A glutamine on one helix of the target, a methyl-accepting chemotaxis protein from Bdellovibrionota, sits amid tyrosine, leucine and isoleucine side chains of a 94-residue helical minibinder. The structures and outcomes described here are computed predictions of this interface, not measurements.

Target sequence, possibly a single domain: MGMDKSILIVVSMFALSAQAEEACTKEQAKAAVEKVCKEIETKGDGALEMIQAYRFCGSNYVWVQDSEVSMVIHPIKPKLNKTSLKENKDENGKALFVEFDKTAKASKDGGWVDYVWPKPGAEKATDKISFVKKCGGAKNWIAGSGVWK

Starting binder: QQRQQLRQQLRQNGFGDLEDLMSYYEYLMMIIQRRRNARNAANNNNQQQQQAAAEDEEIEQALKQQLQMAKQMLQLLVAEDDDEEAESVRRRLQ

Modelled complex:
């Protein structure tokens, strides 16, 4: 009952983030990917700090992988950074990061991939759809972001 | 009871255990320190540099907010816990 104001602020921020994520649309995720791609085109490696900082719809984020299916930056799970993602699979056995790579390379406009992934805080994977696009510039990086259905 | 709710909220935000959150905190610390070192080395006052500094400040504030939130969550999660993981987190926060 007599919770510290710091505890209340932390809990409130997480609760608000969950509500905002439920409101996020596919169009907003695609726009976020496009924004990150523009930063990458302009700044190359210099974009990484913006990518780490960038959030939309509360706590939604953009990840970036390279053209060899290794993580460049995951803003929530930095343990993945610089690791190969080729063996990672969703709960249905889909090699999701390989599919992101294939889809992004198939069209310059990018594309959408359905897979299963846990919502932030959930243990059970649920249906997620992400937009993935090969960014311009010399890096040949692929940016992705999605929403839960 | 309140800690159980906070740990459940941690999982809801993609942090499955204390080490995941601690790694996130340490990663943010590293980024912020690298940015500080770079700014100290590149002191310049032209207009283009001042516009870049304003955009850089927005990124800096977002990173610091992420860091502060992670630190507060770690402190709350381990304040009275006596297991090995909690003790490791307390040492690394110092």
């Amino acid at each position: 009952m007599g919770m510290d104001k710091s505890i209340l602020i932390v809990v409130s921020m997480f609760a608000l983030s969950a509500q905002a994520e439920e409101a996020c649309t596919k169009e907003q995720a695609k726009a976020a990917v496009e924004k990150v791609c523009k930063e990458i085109e302009t700044k190359g490696d210099g974009a990484l700090e913006m990518i780490q900082a960038y959030r939309f719809c509360g706590s939604n984020y953009v990840w970036v992988q390279d053209s060899e299916v290794s993580m460049v930056i995951h803003p929530i799970k930095p343990k993945l950074n610089k690791t190969s993602l080729k063996e990672n699979k969703d709960e249905n056995g889909k090699a999701l990061f390989v599919e992101f790579d294939k889809t992004a390379k198939a069209s310059k406009d990018g594309g959408w991939v359905d897979y299963v992934w846990p919502k932030p805080g959930a243990e059970k994977a649920t249906d997620k759809i992400s937009f993935v696009k090969k960014c311009g510039g010399a890096k040949n990086w692929i940016a992705g972001s999605g929403v839960w259905k | 009871q309140q800690r159980q709710q906070l740990r459940q909220q941690l999982r809801q935000n993609g942090f499955g255990d204390l080490e995941d959150l601690m790694s996130y905190y340490e990663y943010l610390m590293m980024i912020i320190q690298r940015r500080r070192n770079a700014r100290n080395a590149a002191n310049n006052n032209n207009q283009q540099q001042q516009q870049a500094a304003a955009e850089d400040e927005e990124i800096e504030q977002a990173l610091k907010q992420q860091l502060q939130m992670a630190k507060q969550m770690l402190q709350l999660l381990v304040a009275e816990d006596d297991d090995e993981e909690a003790e490791s987190v307390r040492r690394r926060l110092q």

Each trial makes swaps in the binder and is compared with the parent sequence, the best design up to that point.

## Trial 1: positions 12 and 14

The binder's Gln12, in helix 1, rests against target Pro120 and Gly121, while the backbone of loop residue Gly14 hydrogen-bonds to target Lys77. True or false: with p.Gln12Met and p.Gly14Leu, the binder is predicted to bind less well than the parent sequence.

Result: True, far less well. No reliable binding arrangement emerges. The loop may need glycine's flexibility, though either swap could be responsible.

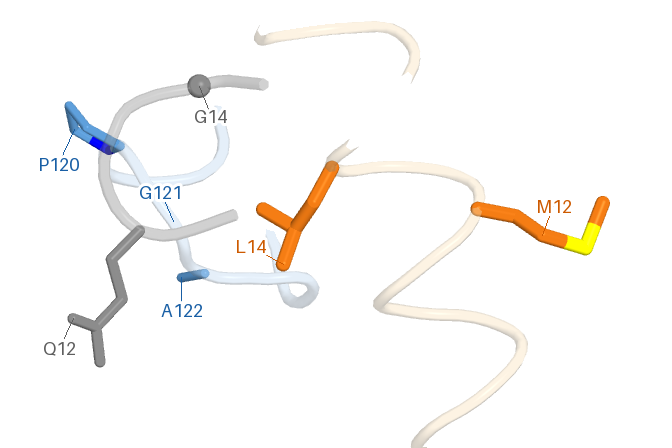
The swaps p.Gln12Met and p.Gly14Leu on the parent's pose near target Pro120, Gly121 and Ala122, with old side chains gray, new ones orange and target residues blue. Throughout, dashed lines are the polar contacts of just the one model drawn; the discussion ignores those that don't recur across predictions.

## Trial 2: positions 15 and 63

The binder's loop residue Phe15 lies against target Ile76, and Leu63, in helix 3, against target Gln52 and Ala53. Is p.Phe15Asp with p.Leu63Tyr an upgrade?

Result: No, a large predicted downgrade. The binder cannot be placed with confidence. Tyrosine may be too bulky for leucine's place, but a greasy contact at position 15 is removed too.

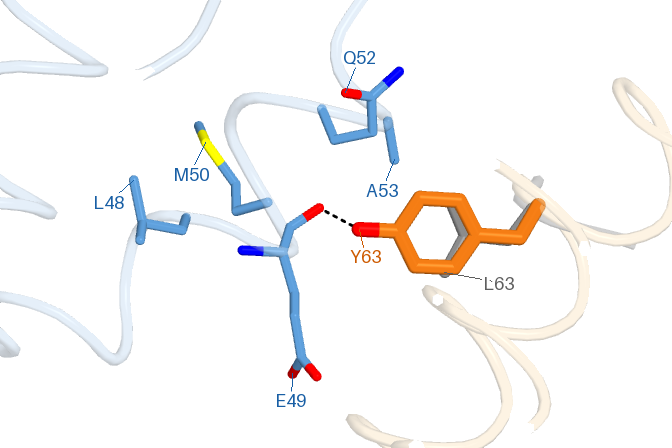
The swap p.Leu63Tyr beside target Leu48, Glu49, Met50, Gln52 and Ala53.

## Trial 3: positions 19 and 73

The binder's Glu19, in helix 2, grazes target Lys79, and Met73, in helix 3, nestles against target Val10 and Phe14. Should you prioritize p.Glu19Val with p.Met73Tyr when choosing binders to make?

Result: No, deprioritize it; predicted binding falls sharply. The model finds no convincing complex. A rigid ring may fit this hydrophobic patch less well than flexible methionine, although the swaps are not tested separately.

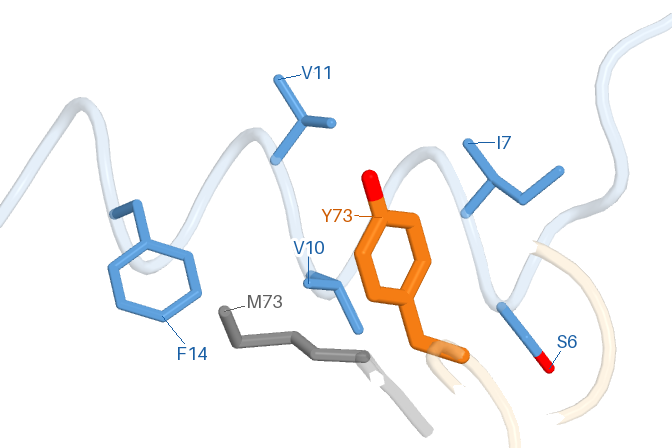
The swap p.Met73Tyr on the parent's pose, near target Ile7, Val10 and Phe14.

## Trial 4: positions 11 and 12

In the binder's first helix, Arg11 has no lasting target contact, and Gln12 meets target Pro120 and Gly121. If you tried p.Arg11Lys with p.Gln12Lys, what would you anticipate for binding?

Result: Essentially no predicted change. Lys11 stays free, and Lys12 still reaches target Gly121. Elsewhere, binder Met69 loses target Phe14 and binder Leu76 loses target Ile7, suggesting that these contacts are dispensable. The parent sequence stays.

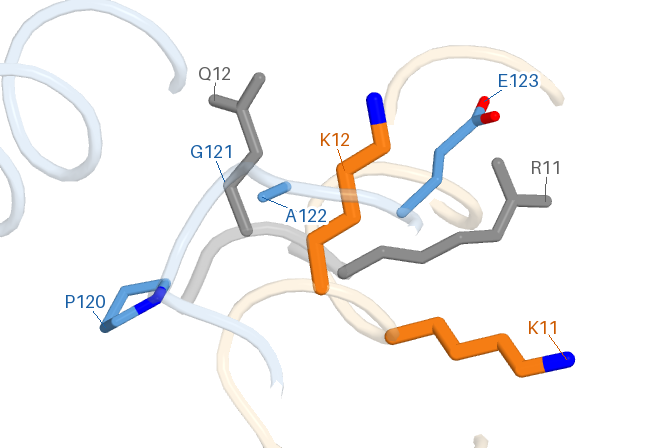
The swaps p.Arg11Lys and p.Gln12Lys near target Pro120, Gly121 and Glu123.

## Trial 5: positions 34 and 81

Neither the binder's Arg34, in helix 2, nor its loop residue Asp81 touches the target consistently. Classify the effect of p.Arg34Lys with p.Asp81Leu on binding as increased, decreased or unchanged.

Result: Increased, in the prediction. Neither new residue engages the target, while binder Asn13 loses target Phe14 and binder Met69 loses target Met13 and Phe14. The contacts do not explain the gain. Both swaps enter the parent sequence.

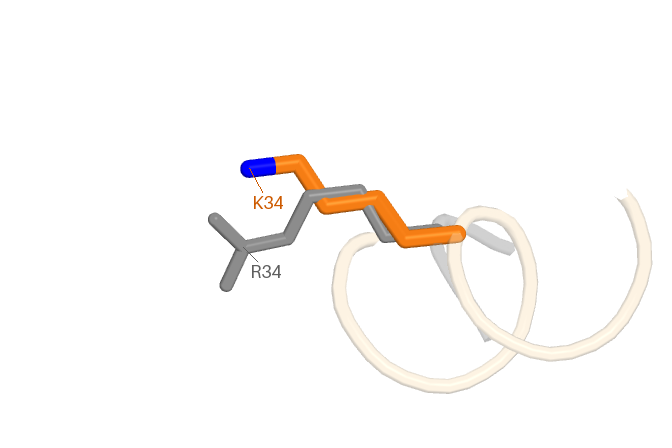
The swap p.Arg34Lys, with no target residue close enough to draw.

## Trial 6: positions 12 and 63

The binder's Gln12 now only brushes target Pro120 and Gly121, while Leu63 still sits against target Gln52 and Ala53. True or false: with p.Gln12Glu and p.Leu63Lys, predicted binding is weaker than the parent sequence's.

Result: True, much weaker. No dependable pose is found. Putting lysine's charge into a packed position is a plausible cause, though Glu12 may contribute.

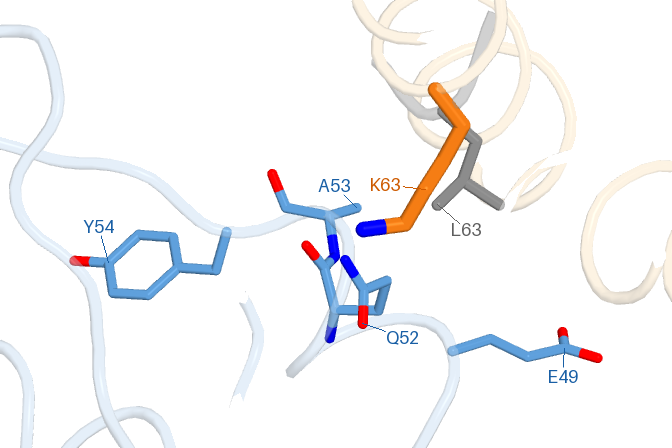
The swap p.Leu63Lys on the parent's pose, among target Glu49, Gln52, Ala53 and Tyr54.

## Trial 7: position 20

The binder's Asp20, in helix 2, forms a salt bridge with target Lys79. Is p.Asp20Ser an upgrade?

Result: No, a predicted downgrade. Ser20 holds no lasting contact, the binder shifts, and a new hydrogen bond from binder Tyr27 to target Asn81 does not compensate. This lone swap suggests that a negative charge facing the lysine helps position the binder.

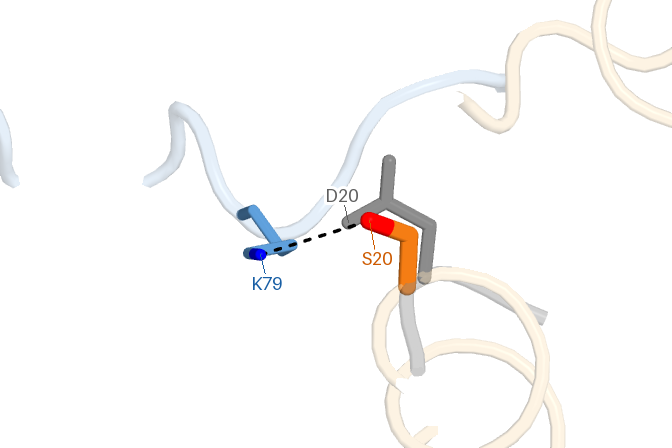
The swap p.Asp20Ser near target Lys79, with the parent laid onto the new pose.

## Trial 8: positions 14 and 66

The binder's Gly14 skims target Ile76 and Lys77. Its Gln66, in helix 3, hydrogen-bonds to the backbone of target Gln52 and Ala53 and to the Gln52 side chain. Should you prioritize p.Gly14Val with p.Gln66Tyr?

Result: No, deprioritize it; computed binding drops steeply. The pose becomes uncertain. Branched valine may strain the loop, tyrosine may be too large to reproduce glutamine's hydrogen bonds, or both.

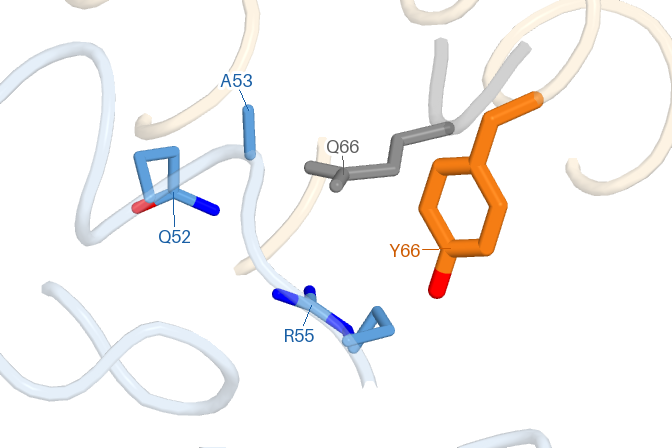
The swap p.Gln66Tyr on the parent's pose, beside target Gln52, Ala53 and Arg55.

## Trial 9: positions 17 and 66

The binder's loop residue Asp17 lightly touches target Lys79, and Gln66 hydrogen-bonds to target Gln52 and Ala53. What would you anticipate from p.Asp17Thr with p.Gln66Glu?

Result: A large predicted decline, with no trustworthy pose. Glutamate resembles glutamine in shape but, when charged, cannot donate a hydrogen bond to a backbone carbonyl. That may be the trouble, though the loss of Asp17 could also matter.

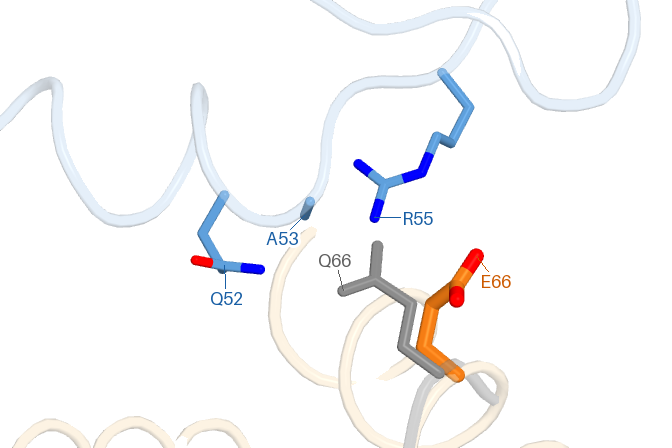
The swap p.Gln66Glu beside target Gln52, Ala53 and Arg55.

## Trial 10: positions 19 and 27

In the binder's second helix, Glu19 grazes target Lys79, and Tyr27 spans target Gln52 and Pro78. Classify the effect of p.Glu19Arg with p.Tyr27Thr as increased, decreased or unchanged.

Result: Decreased, according to the model. Arg19 makes no lasting contact, and Thr27 keeps target Pro78 but loses Gln52. Threonine seems too short to bridge them, and a positive charge near target Lys79 may add to the cost.

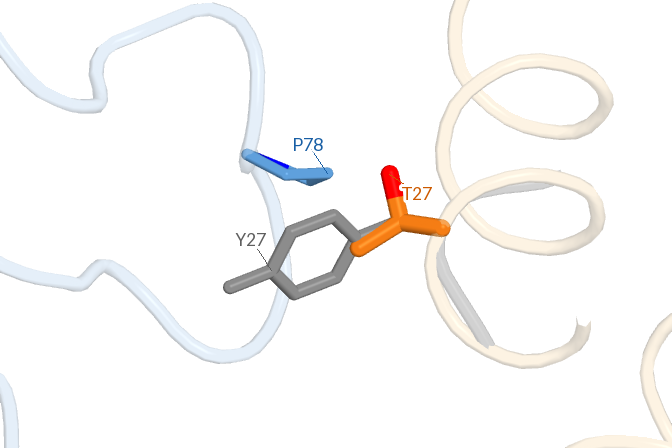
The swap p.Tyr27Thr near target Pro78, with the parent laid onto the new pose.

## Trial 11: positions 11 and 15

The binder's Arg11 brushes target Pro120, Gly121 and Glu123, and Phe15 lies against target Ile76. True or false: with p.Arg11Gln and p.Phe15Glu, the binder is expected to bind less well than the parent sequence.

Result: False; predicted binding is about the same. Neither new residue stays on the target. Binder Gln9 now meets target Glu123, binder Asp17 comes near that like charge, and binder Tyr27 hydrogen-bonds to target Asn81. Phe15 appears dispensable, which points toward p.Leu63Tyr as the larger problem in trial 2. The parent sequence stays.

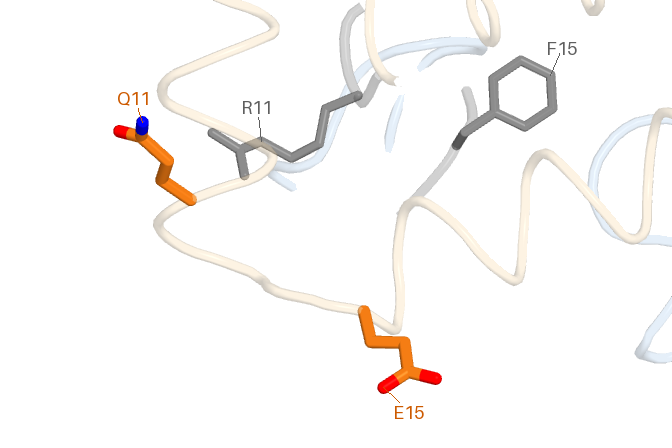
The swaps p.Arg11Gln and p.Phe15Glu, with the parent laid onto the new pose and no target residue close enough to draw.

## Trial 12: position 66

The binder's Gln66 hydrogen-bonds to target Gln52 and Ala53. Is p.Gln66His an upgrade?

Result: Yes, a predicted upgrade. His66 keeps the bond to the backbone of target Ala53 and also presses against Ala53 and Arg55. Binder Tyr24 gains a hydrogen bond to target Arg55, and binder Glu55 a salt bridge to target Lys43. Histidine probably suits this spot because it combines a hydrogen-bond donor with a compact ring. The swap is carried forward.

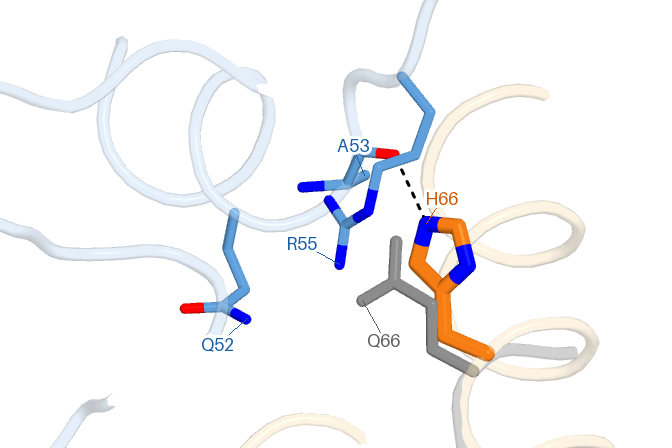
The swap p.Gln66His beside target Gln52, Ala53 and Arg55.

## Trial 13: positions 12 and 63

The binder's Gln12 skims target Pro120 and Gly121, and Leu63 covers target Gln52 and Ala53. Should you prioritize p.Gln12Ser with p.Leu63Pro?

Result: No, deprioritize it; modelled binding falls a long way. No credible complex forms. Proline lacks the backbone hydrogen a helix needs and probably distorts helix 3, although its effect is not isolated.

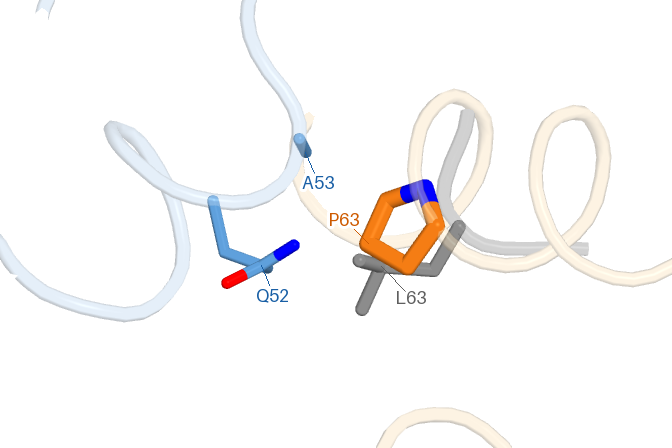
The swap p.Leu63Pro on the parent's pose, beside target Gln52 and Ala53.

## Trial 14: positions 31 and 35

In helix 2, the binder's Ile31 touches target Gln52, and Arg35 lies along target Glu49, forming a salt bridge. What would you anticipate from p.Ile31Met with p.Arg35Gln?

Result: Essentially no predicted change. Met31 reaches target Leu48, Glu49 and Gln52, while Gln35 only grazes Glu49. Binder Lys34 takes over the salt bridge, and the backbone of binder Gly14 bonds to target Lys77. These gains may offset the lost arginine. Neither swap is kept.

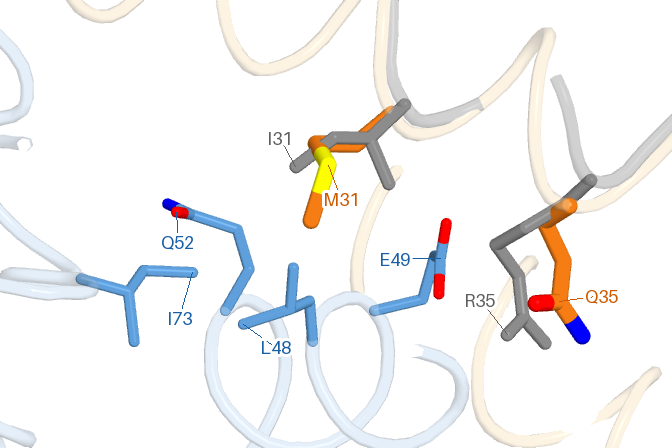
The swaps p.Ile31Met and p.Arg35Gln near target Leu48, Glu49, Gln52 and Ile73, with the parent laid onto the new pose.

## Trial 15: positions 27 and 66

The binder's Tyr27 spans target Gln52 and Pro78, while His66 bonds to the backbone of target Ala53 and rests against Arg55. Classify the effect of p.Tyr27His with p.His66Phe as increased, decreased or unchanged.

Result: Decreased, greatly, in the prediction. The binder's placement is no longer reliable. Phenylalanine offers a ring without a donor, and histidine at 27 is smaller than tyrosine; either change could account for the drop.

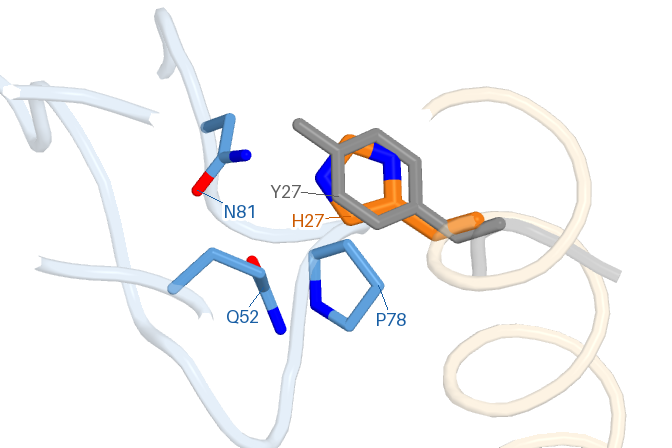
The swap p.Tyr27His on the parent's pose, near target Gln52, Pro78 and Asn81.

## Trial 16: positions 31 and 38

The binder's Ile31 touches target Gln52, while Ala38, further along helix 2, has no lasting target contact. True or false: with p.Ile31Val and p.Ala38Arg, predicted binding is weaker than the parent sequence's.

Result: False; it is now predicted to bind better. Val31 only brushes target Glu49, but Arg38 forms a salt bridge with it. The added charge pair is the likelier explanation, though no variant separates the swaps. Both are carried forward.

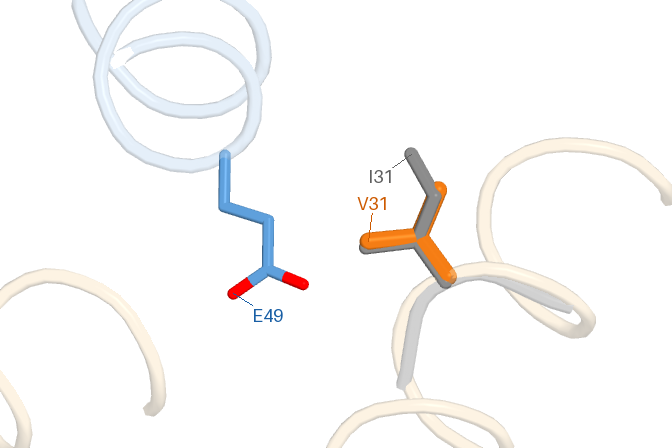
The swap p.Ile31Val near target Glu49, with the parent laid onto the new pose.

## Trial 17: positions 28 and 63

The binder's Leu28, in helix 2, and Leu63 both lean on target Gln52, with Leu63 also covering target Ala53. Is p.Leu28Asn with p.Leu63Thr an upgrade?

Result: No, a predicted downgrade. Asn28 scarcely reaches target Gln52, though Thr63 hydrogen-bonds to it and binder Val31 settles against it. Binder Phe15 loses target Ile76, and binder Glu55 loses its bridge to target Lys43. The new hydrogen bond apparently cannot replace the leucines' packing.

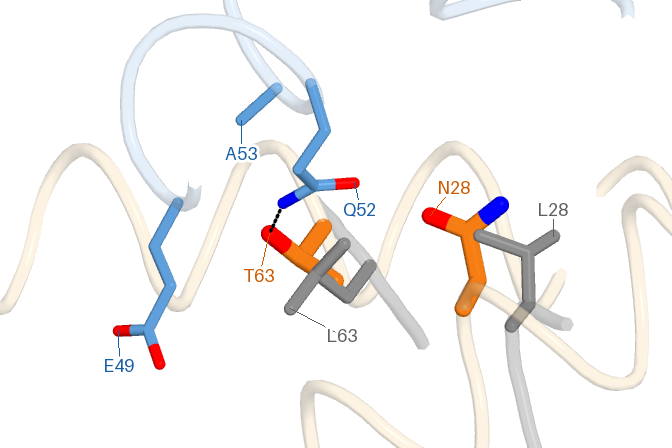
The swaps p.Leu28Asn and p.Leu63Thr beside target Glu49, Gln52 and Ala53.

## What the target wants

The best design comes from trial 16 and carries p.Ile31Val, p.Arg34Lys, p.Ala38Arg, p.Gln66His and p.Asp81Leu. It is predicted to bind far better than the starting design, with a confidently modelled interface.

Final binder: QQRQQLRQQLRQNGFGDLEDLMSYYEYLMMVIQKRRNRRNAANNNNQQQQQAAAEDEEIEQALKQHLQMAKQMLQLLVAELDDEEAESVRRRLQ

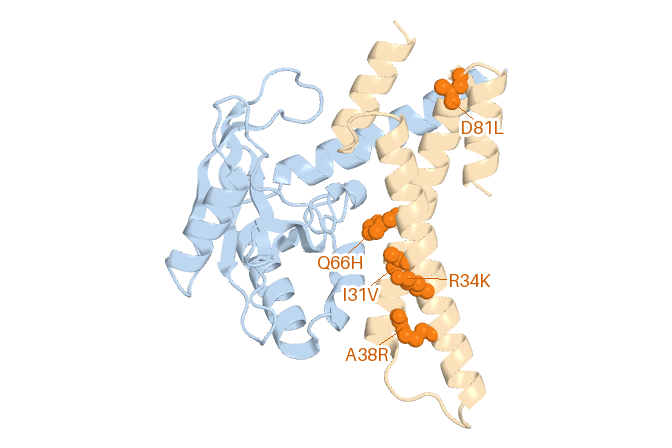
The final complex, with the target pale blue, the binder pale orange and side chains that differ from the start as orange spheres.

The predictions favor hydrophobic packing around target Gln52, Ala53 and Pro78, supplied by binder Tyr27, Leu28 and Leu63. Position 66 favors a compact donor to the backbone of target Ala53, with histidine ahead of glutamine. Nearby, binder Tyr24 hydrogen-bonds to target Arg55 and covers target Ile76 and Pro78, while binder Met69, Met73 and Leu76 meet the target's greasy Met13, Phe14 and Val10.

Around this core, the predictions favor complementary charges: binder Asp20 facing target Lys77 and Lys79, binder Glu55 facing target Lys43, and binder Arg35 and Arg38 facing target Glu49. Binder positions 11, 15 and 31 tolerate some change.

The predictions disfavor removing the acid at binder position 20. With less certainty, because these swaps come in pairs, they also disfavor replacing binder Gly14 or Leu63, shrinking Tyr27, putting tyrosine at 73, and putting glutamate, tyrosine or phenylalanine at 66.